# Designing a nanobody against methylated-DNA--[protein]-cysteine S-methyltransferase

Target sequence: MSELSIVSLRDKVYELMAQLPEGKVTTYGDLAAMAGYPYAARQVGQIAHGGPISLPWHRLVNAKGGLATGFPDGQESQRQLLKQDGIICDESYRVIDFDERRWRPKL

Starting nanobody, numbered sequentially along the chain: DVQLQASGGGSVQAGGSLRLSCVASQNLSTDALVGWYRQVPGSQRERVALIFRESAYYAGSVEGRFTISRDNAKNSIYLQMNNLKPEDSAVYYCRAFYGRIYWGQGTQVTVSS

This is the structural model for those sequences.
């Protein structure tokens, strides 16, 4: 990806994360596709790693609903933040009812 | 730890206006994701308005009638509510997210027809 495409992806990812509803999760691939760069899921992960703590990165999960192994302070920290949003994870750090929790915005 | 204090609720007739205020007890980062939520008894708390940096986002039911703003010098977030309807009656809560969630205590808004 070019530097301009990376900036465009980042700005769109930030915009999407700000609007991500309480009680919902999204995936690296879904964010990439919604931002207009469907092949860029790895870059979304890098954006999340360096992203502002004012955005709900704890609601970003993998395609199977699995929590991030590299989440700051570990997957249990991510699980506790999700619980504050009413999102329950199992003992394997996967979102319960993932299909229902997965954000599907209009448009 | 940050405490949020919401105020400005009250009773008004339909078509009236109210302005809600939310004051943080300590400096809240200017980068914080802040917003207003509302809840009627028996329902889930619903998001009304958000502000992140220079951008504001609104629920469709309030767009064009409500305006969220922030005054960083006063550690305050506001919700200007115009053309109020009976269905806007609820307890209103302010919320900030910056690494963790901070909730204000609710302020009641009652709109009579």
């Amino acid at each position: 990806m070019s530097e301009l495409s990376i900036v465009s992806l980042r700005d769109k990812v930030y915009e999407l994360m700000a609007q991500l509803p309480e009680g919902k999760v999204t995936t690296y691939g879904d964010l990439a596709a919604m931002a207009g760069y469907p092949y860029a899921a790895r870059q979304v992960g890098q954006i999340a790693h360096g992203g502002p703590i004012s955005l709900p990165w704890h609601r970003l999960v993998n395609a199977k609903g699995g929590l991030a192994t590299g989440f700051p302070d570990g997957q249990e920290s991510q699980r506790q933040l999700l619980k504050q949003d009413g999102i329950i994870c199992d003992e394997s750090y996967r979102v319960i009812d993932f299909d229902e929790r997965r954000w599907r915005p209009k448009l | 730890d940050v405490q949020l204090q919401a105020s400005g609720g009250g009773s008004v007739q339909a078509g009236g206006s109210l302005r809600l205020s939310c004051v943080a007890s300590q400096n809240l980062s200017t980068d914080a994701l802040v917003g207003w939520y509302r809840q009627v008894p028996g329902s889930q708390r619903e998001r009304v308005a958000l502000i992140f940096r220079e951008s504001a986002y609104y629920a469709g039911s309030v767009e064009g009638r409500f305006t969220i703003s922030r005054d960083n010098a006063k550690n305050s977030i506001y919700l200007q509510m115009n053309n109020l309807k009976p269905e806007d009656s609820a307890v209103y809560y302010c919320r900030a997210f910056y690494g963790r969630i901070y909730w204000g205590q609710g302020t009641q808004v009652t709109v009579s027809s």

All structures and binding outcomes here are computed predictions, and none has been measured in an assay.

## CDR1 and CDR3 near the target's Ser54

Round 1 makes the edit p.Leu33Tyr in the binder's CDR1, where leucine grazes the target's Ala18 and Ser54. Following this edit, the complex is predicted to be far less stable. No reliable binding pose emerges, perhaps because a rigid phenol ring needs more room than leucine does. The starting design stays.

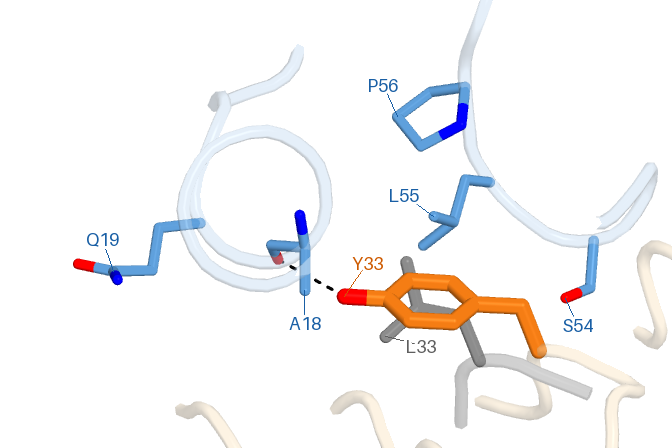
The p.Leu33Tyr edit near target Ala18, Ser54 and Leu55, with the old side chain gray, the new one orange and target residues blue. Each close-up shows one of several predicted models, with close polar atoms joined by dashes; some don't hold up in repeat predictions, and the text doesn't count them.

In round 2, p.Phe97Thr is examined. This CDR3 phenylalanine lies against the target's Ser54, Leu55, Pro56 and His58. Predicted binding is greatly enhanced, and the edited binder becomes the best design so far. Threonine rests only on Ser54, while the binder's Phe52 gains contact with the target's Pro52. The binder's Tyr98 stops packing on Ser54, and its Gly99 loses a backbone hydrogen bond to the target's Ile53. The lost contacts do not explain the gain, but removing a bulky ring may let the binder settle more favorably.

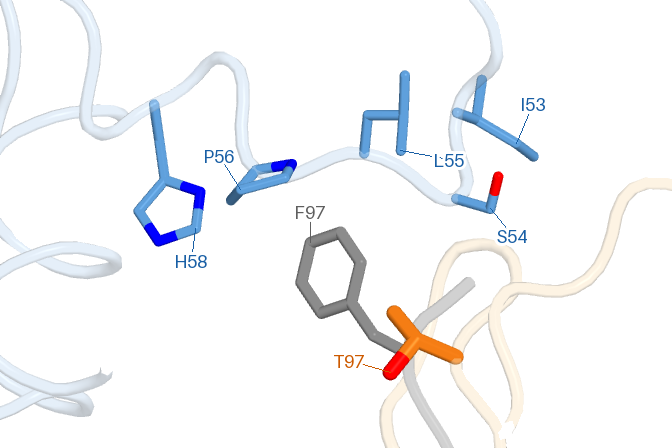
The p.Phe97Thr edit beside target Ser54, Leu55, Pro56 and His58.

## Aromatic side chains at the target's helix and loop

For round 3, let's talk about p.Tyr57Ile in CDR2, where tyrosine leans on Gln19 in a target helix. The edit is predicted to hurt binding badly and is dropped. The variant has no dependable pose. Isoleucine is hydrophobic, but its short, branched shape probably cannot replace the flat face of a ring.

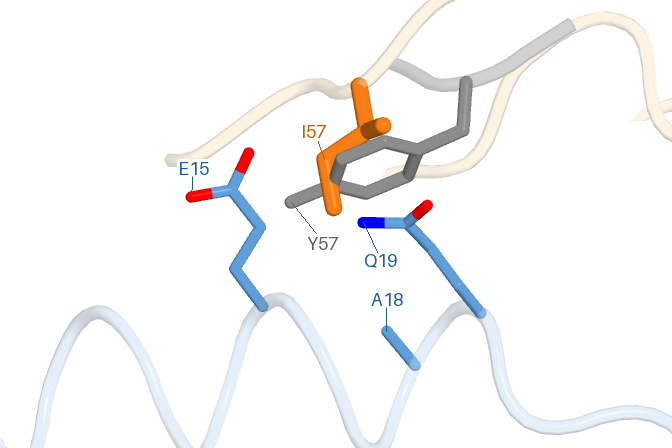
The p.Tyr57Ile edit near target Glu15, Ala18 and Gln19.

Round 4 brings p.Tyr98Ala to CDR3, where tyrosine packs against Ile53 in a target loop. With this edit, the binder is expected to bind much less tightly, so Tyr98 stays. Alanine only brushes the target's Ile53 and Ser54. A methyl group likely covers too little of the hydrophobic isoleucine.

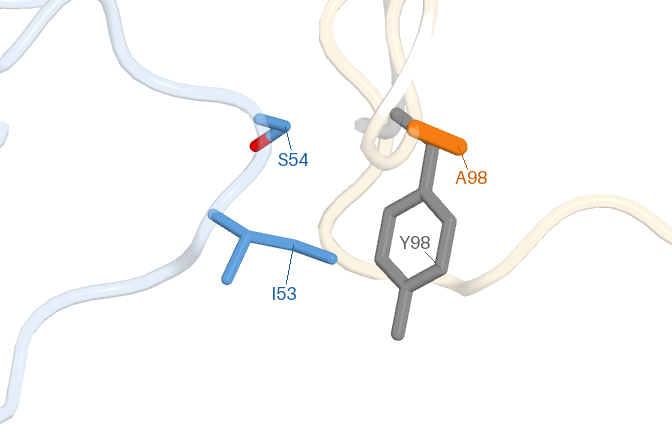
The p.Tyr98Ala edit beside target Ile53 and Ser54.

Round 5 combines p.Tyr57Gln + p.Gly99Asn. The tyrosine rests on the target's Gln19, and the CDR3 glycine skims its Ile53 and Ser54. Incorporating both is predicted to reduce affinity sharply, and neither is kept. No convincing pose is found. Losing the ring is a plausible cause, as in round 3, but the two effects cannot be separated.

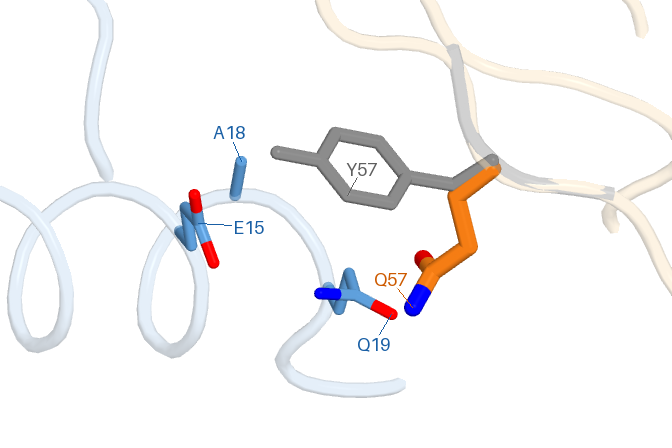
The p.Tyr57Gln edit, laid onto the earlier design's pose, near target Glu15, Ala18 and Gln19.

## CDR1 and CDR2 around the target's Ala18 and Ser54

Round 6 tests p.Ala32Arg, at a CDR1 alanine that only just reaches the target's Ser54. Following the edit, the modelled complex is much less stable, and alanine is retained. The binder has no clear placement on the target. A long, charged side chain may crowd the interface or disturb the shape of CDR1.

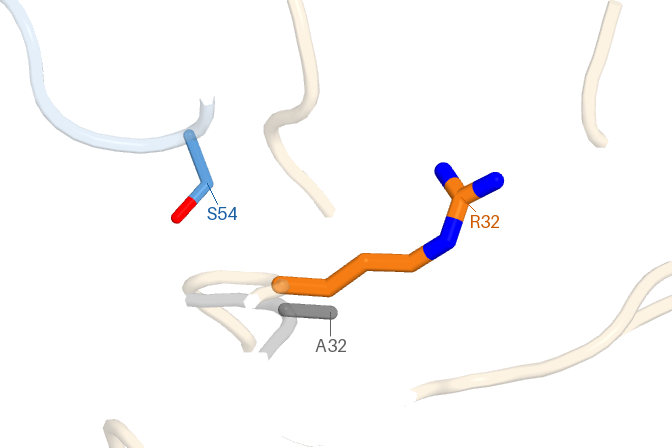
The p.Ala32Arg edit next to target Ser54.

Round 7 examines p.Leu33Phe. In the best design so far, this leucine packs against the target's Ala18. Predicted binding is severely diminished, so the edit is discarded. As with tyrosine, no reliable pose results. Since phenylalanine has no hydroxyl, the ring itself is the likely problem.

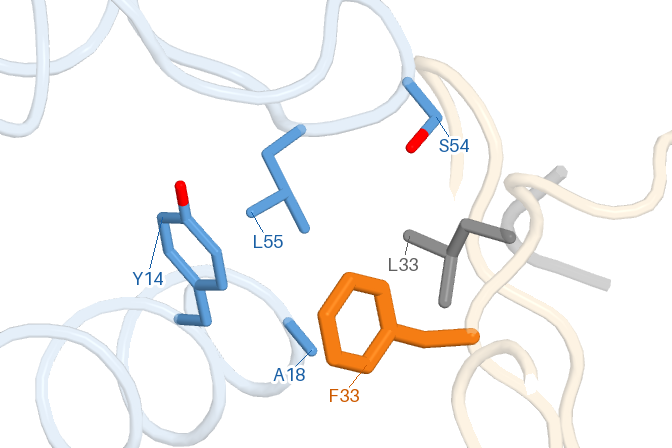
The p.Leu33Phe edit among target Tyr14, Ala18, Ser54 and Leu55.

Next, let's talk about p.Phe52Val, the edit of round 8. This CDR2 phenylalanine spans the target's helix and loop, touching Ala18, Pro52 and Leu55. The edit is predicted to hurt binding greatly, and Phe52 remains. The variant finds no settled pose, probably because valine is too short to bridge these nonpolar residues.

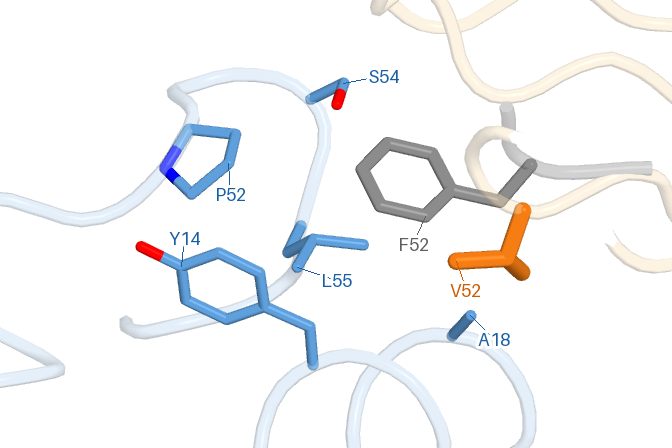
The p.Phe52Val edit, placed on the earlier design's pose, near target Ala18, Pro52 and Leu55.

Round 9 makes p.Ala32Gly, removing the methyl group of the alanine that grazes the target's Ser54. With it, the binder is expected to bind far less tightly, and the edit is not kept. Glycine grazes Ser54 too, so the contacts offer no explanation. Since arginine also fares poorly, alanine may help shape CDR1 by being small without being as flexible as glycine.

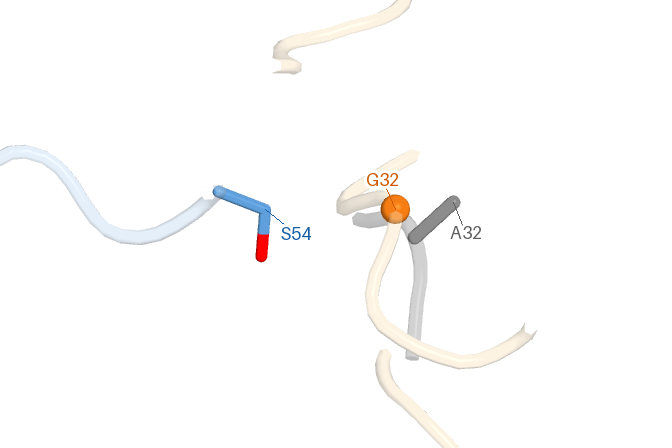
The p.Ala32Gly edit next to target Ser54.

## The helix face at the target's Glu15 and Gln19

Round 10 introduces p.Tyr57Val, replacing the ring that lies on the target's Gln19. Incorporating it is predicted to reduce affinity steeply, so tyrosine stays. No trustworthy pose appears. Like isoleucine, valine branches close to the backbone and probably offers the helix too little surface.

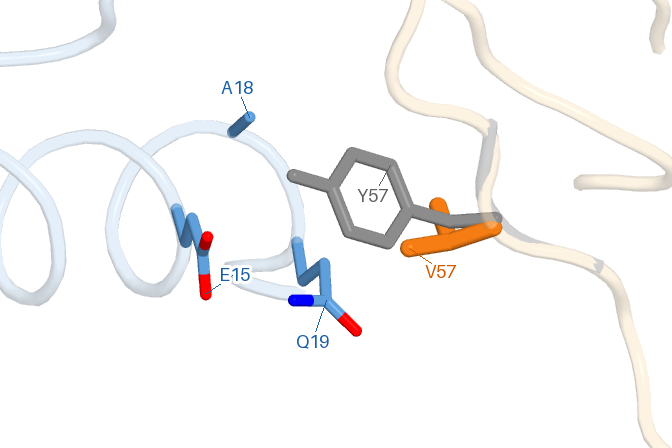
The p.Tyr57Val edit, laid onto the earlier design's pose, near target Glu15, Ala18 and Gln19.

Round 11 pairs p.Asp31Glu + p.Tyr57Ile. The CDR1 aspartate hydrogen-bonds through its backbone to the target's Ser54, and the tyrosine contacts its Gln19. Following these edits, the complex is predicted to be far less stable, and both are dropped. The pose is again uncertain. Because p.Tyr57Ile alone has a similarly large effect, this says little about glutamate at position 31.

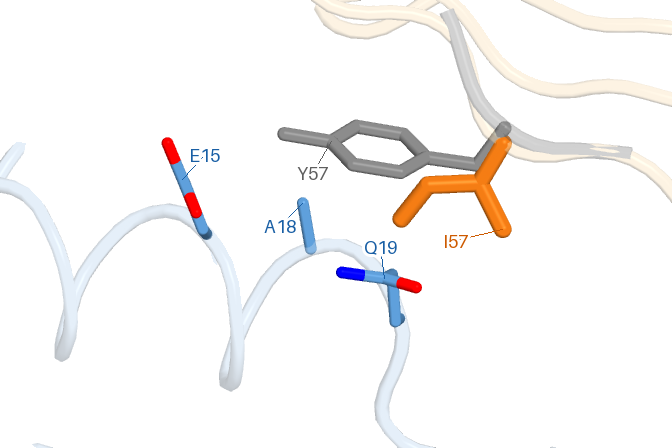
The p.Tyr57Ile edit, placed on the earlier design's pose, beside target Glu15, Ala18 and Gln19.

In round 12, p.Tyr57Leu + p.Thr97Ala is examined. The tyrosine sits against the target's Gln19 and the threonine against its Ser54. Computed binding is greatly diminished, and the best design so far is unchanged. No credible pose is obtained. The result fits a need for a ring at position 57, although the loss of threonine could also contribute.

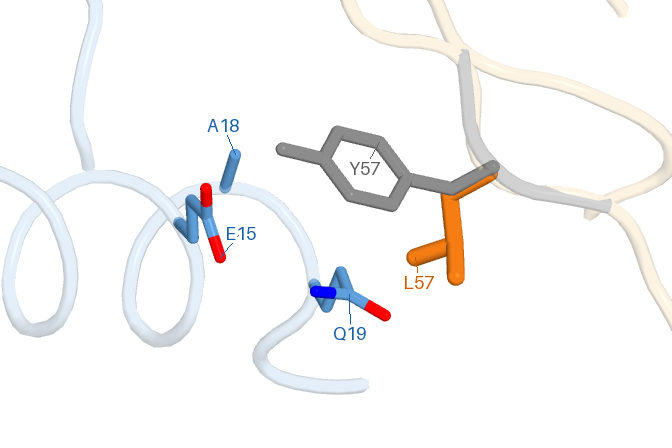
The p.Tyr57Leu edit, laid onto the earlier design's pose, near target Glu15, Ala18 and Gln19.

For round 13, let's talk about p.Tyr57Phe, which removes the hydroxyl from the ring resting on the target's Gln19. It is predicted to help binding, giving a new best design so far. Phenylalanine packs against both Glu15 and Gln19 of the target, and the binder's Ser55 now touches Glu15 and hydrogen-bonds to it. Together with the other substitutions here, this suggests that the ring is what matters. Without the hydroxyl, CDR2 may sit more snugly on the helix.

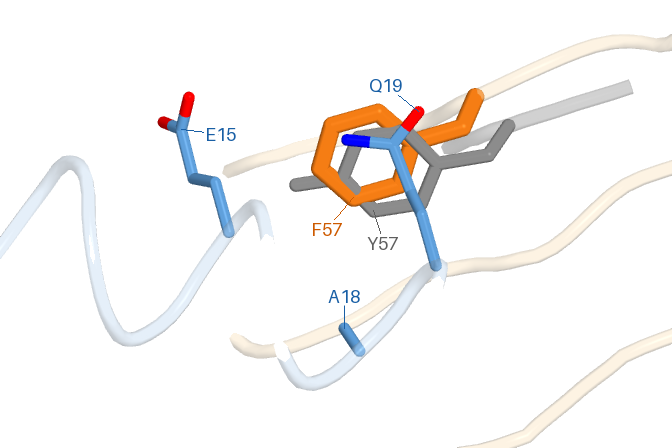
The p.Tyr57Phe edit against target Glu15, Ala18 and Gln19.

## The target's Pro52 to Leu55 loop and its surroundings

Round 14 tries p.Asp31Gln, at the aspartate whose backbone hydrogen-bonds to the target's Ser54. With this edit, the binder is expected to bind less tightly, so aspartate is retained. Glutamine keeps the same backbone bond, which leaves the decline unexplained by contacts. Aspartate's shorter length or negative charge may suit CDR1 better.

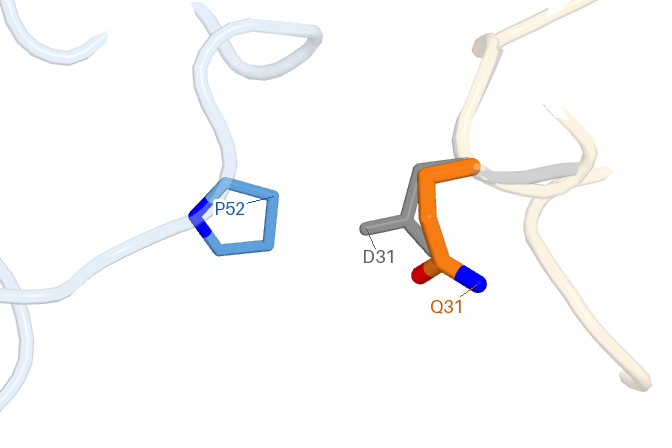
The p.Asp31Gln edit near target Pro52.

Round 15 joins p.Leu33Phe + p.Phe52Ile. The leucine touches the target's Ala18, while the phenylalanine now lies against its Tyr14, Pro52 and Leu55. Incorporating the pair is predicted to reduce affinity heavily, and neither edit is carried forward. No reliable pose is found. Removing a ring at position 52 apparently does not make up for adding one at 33, but isoleucine's own effect is not isolated.

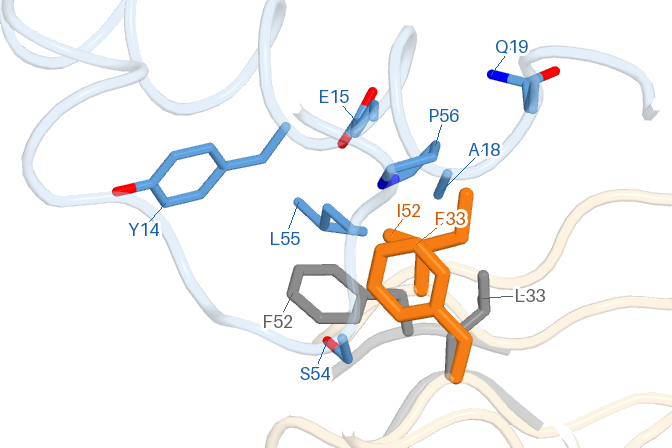
The p.Leu33Phe + p.Phe52Ile edits, laid onto the earlier design's pose, among target Tyr14, Ala18, Ser54 and Leu55.

Round 16 makes p.Glu54Lys + p.Gly99Glu. The binder's Glu54, in CDR2, has no consistent target contact, and its Gly99 skims the target's Ile53 and Ser54. Following these edits, the complex is predicted to be more stable, and this becomes the best design so far. Lys54 has no lasting contact either, Glu99 only brushes the target's Ile53, and the binder's Tyr37 loses a hydrogen bond to the target's Glu22. These contacts do not account for the gain. Longer-range electrostatics or altered loop shape may contribute, and neither edit can be credited alone.

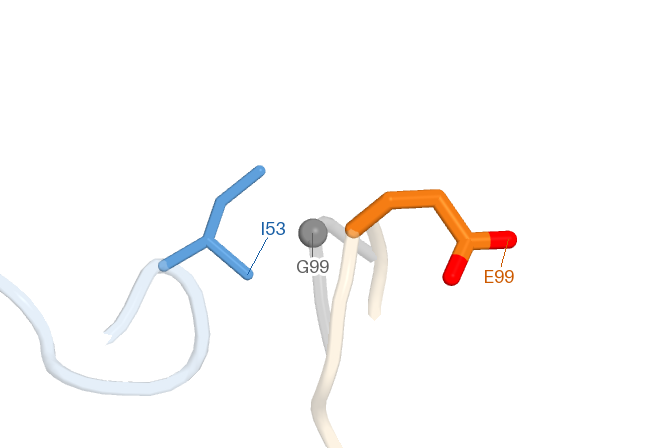
The p.Gly99Glu edit beside target Ile53.

In round 17, p.Leu33Arg is examined, replacing the leucine that packs against the target's Ala18. Predicted binding is diminished, and leucine stays. Arginine keeps the Ala18 packing and hydrogen-bonds to the backbone of the target's Ala18 and Ser54. However, it brings a positive charge close to the target's Arg59, and the binder's Phe52 loses contact with the target's Tyr14. A flexible chain seems to fit here more easily than a ring, but repulsion and lost packing probably outweigh the new bonds.

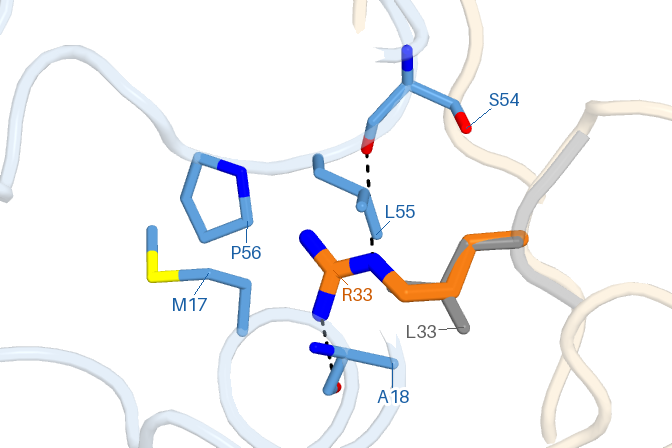
The p.Leu33Arg edit among target Met17, Ala18, Ser54 and Leu55.

## The whole interface

The best design overall comes from round 16 and carries p.Glu54Lys + p.Tyr57Phe + p.Phe97Thr + p.Gly99Glu. It is predicted to bind far better than the starting nanobody, with a confidently modelled interface.

Final sequence: DVQLQASGGGSVQAGGSLRLSCVASQNLSTDALVGWYRQVPGSQRERVALIFRKSAFYAGSVEGRFTISRDNAKNSIYLQMNNLKPEDSAVYYCRATYERIYWGQGTQVTVSS

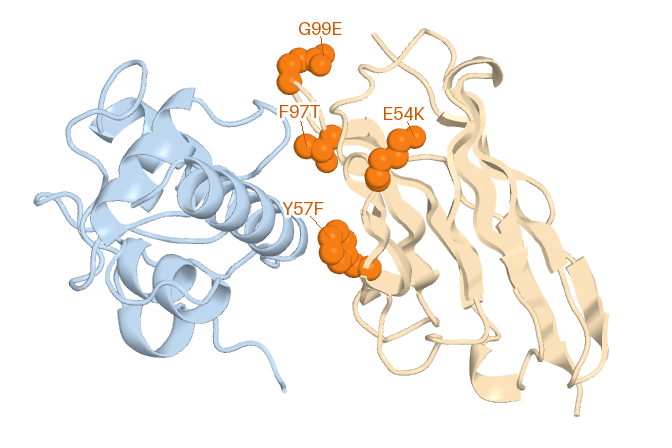
The whole final complex, with the target pale blue, the binder pale orange and side chains that differ from the start as orange spheres.

The predictions favor a binder that covers the target's helix from Tyr14 to Gln19 and its loop from Pro52 to Leu55 with well-placed aromatic rings. The binder's Phe52 bridges Tyr14, Pro52 and Leu55, its Tyr98 covers Ile53, and its position 57 lies on Glu15 and Gln19, where phenylalanine is preferred to tyrosine.

Polar contacts surround this packing. The binder's Asp31 hydrogen-bonds through its backbone to the target's Ser54, and its Ser55 bonds to the target's Glu15. Its framework Arg47 bonds to the backbone of the target's Gln19 and, like its Arg95, forms a salt bridge with the target's Glu22. Of these binder positions only 31 is varied, and aspartate is favored there over glutamine.

Elsewhere on the binder, the predictions favor modest side chains: alanine at 32, leucine at 33 against the target's Ala18, and threonine rather than phenylalanine at 97. Lys54 and Glu99 are supported only as a pair. They argue against replacing the rings at 52, 57 or 98 with smaller aliphatic groups, against glycine or arginine at 32, and against a ring or a positive charge at 33.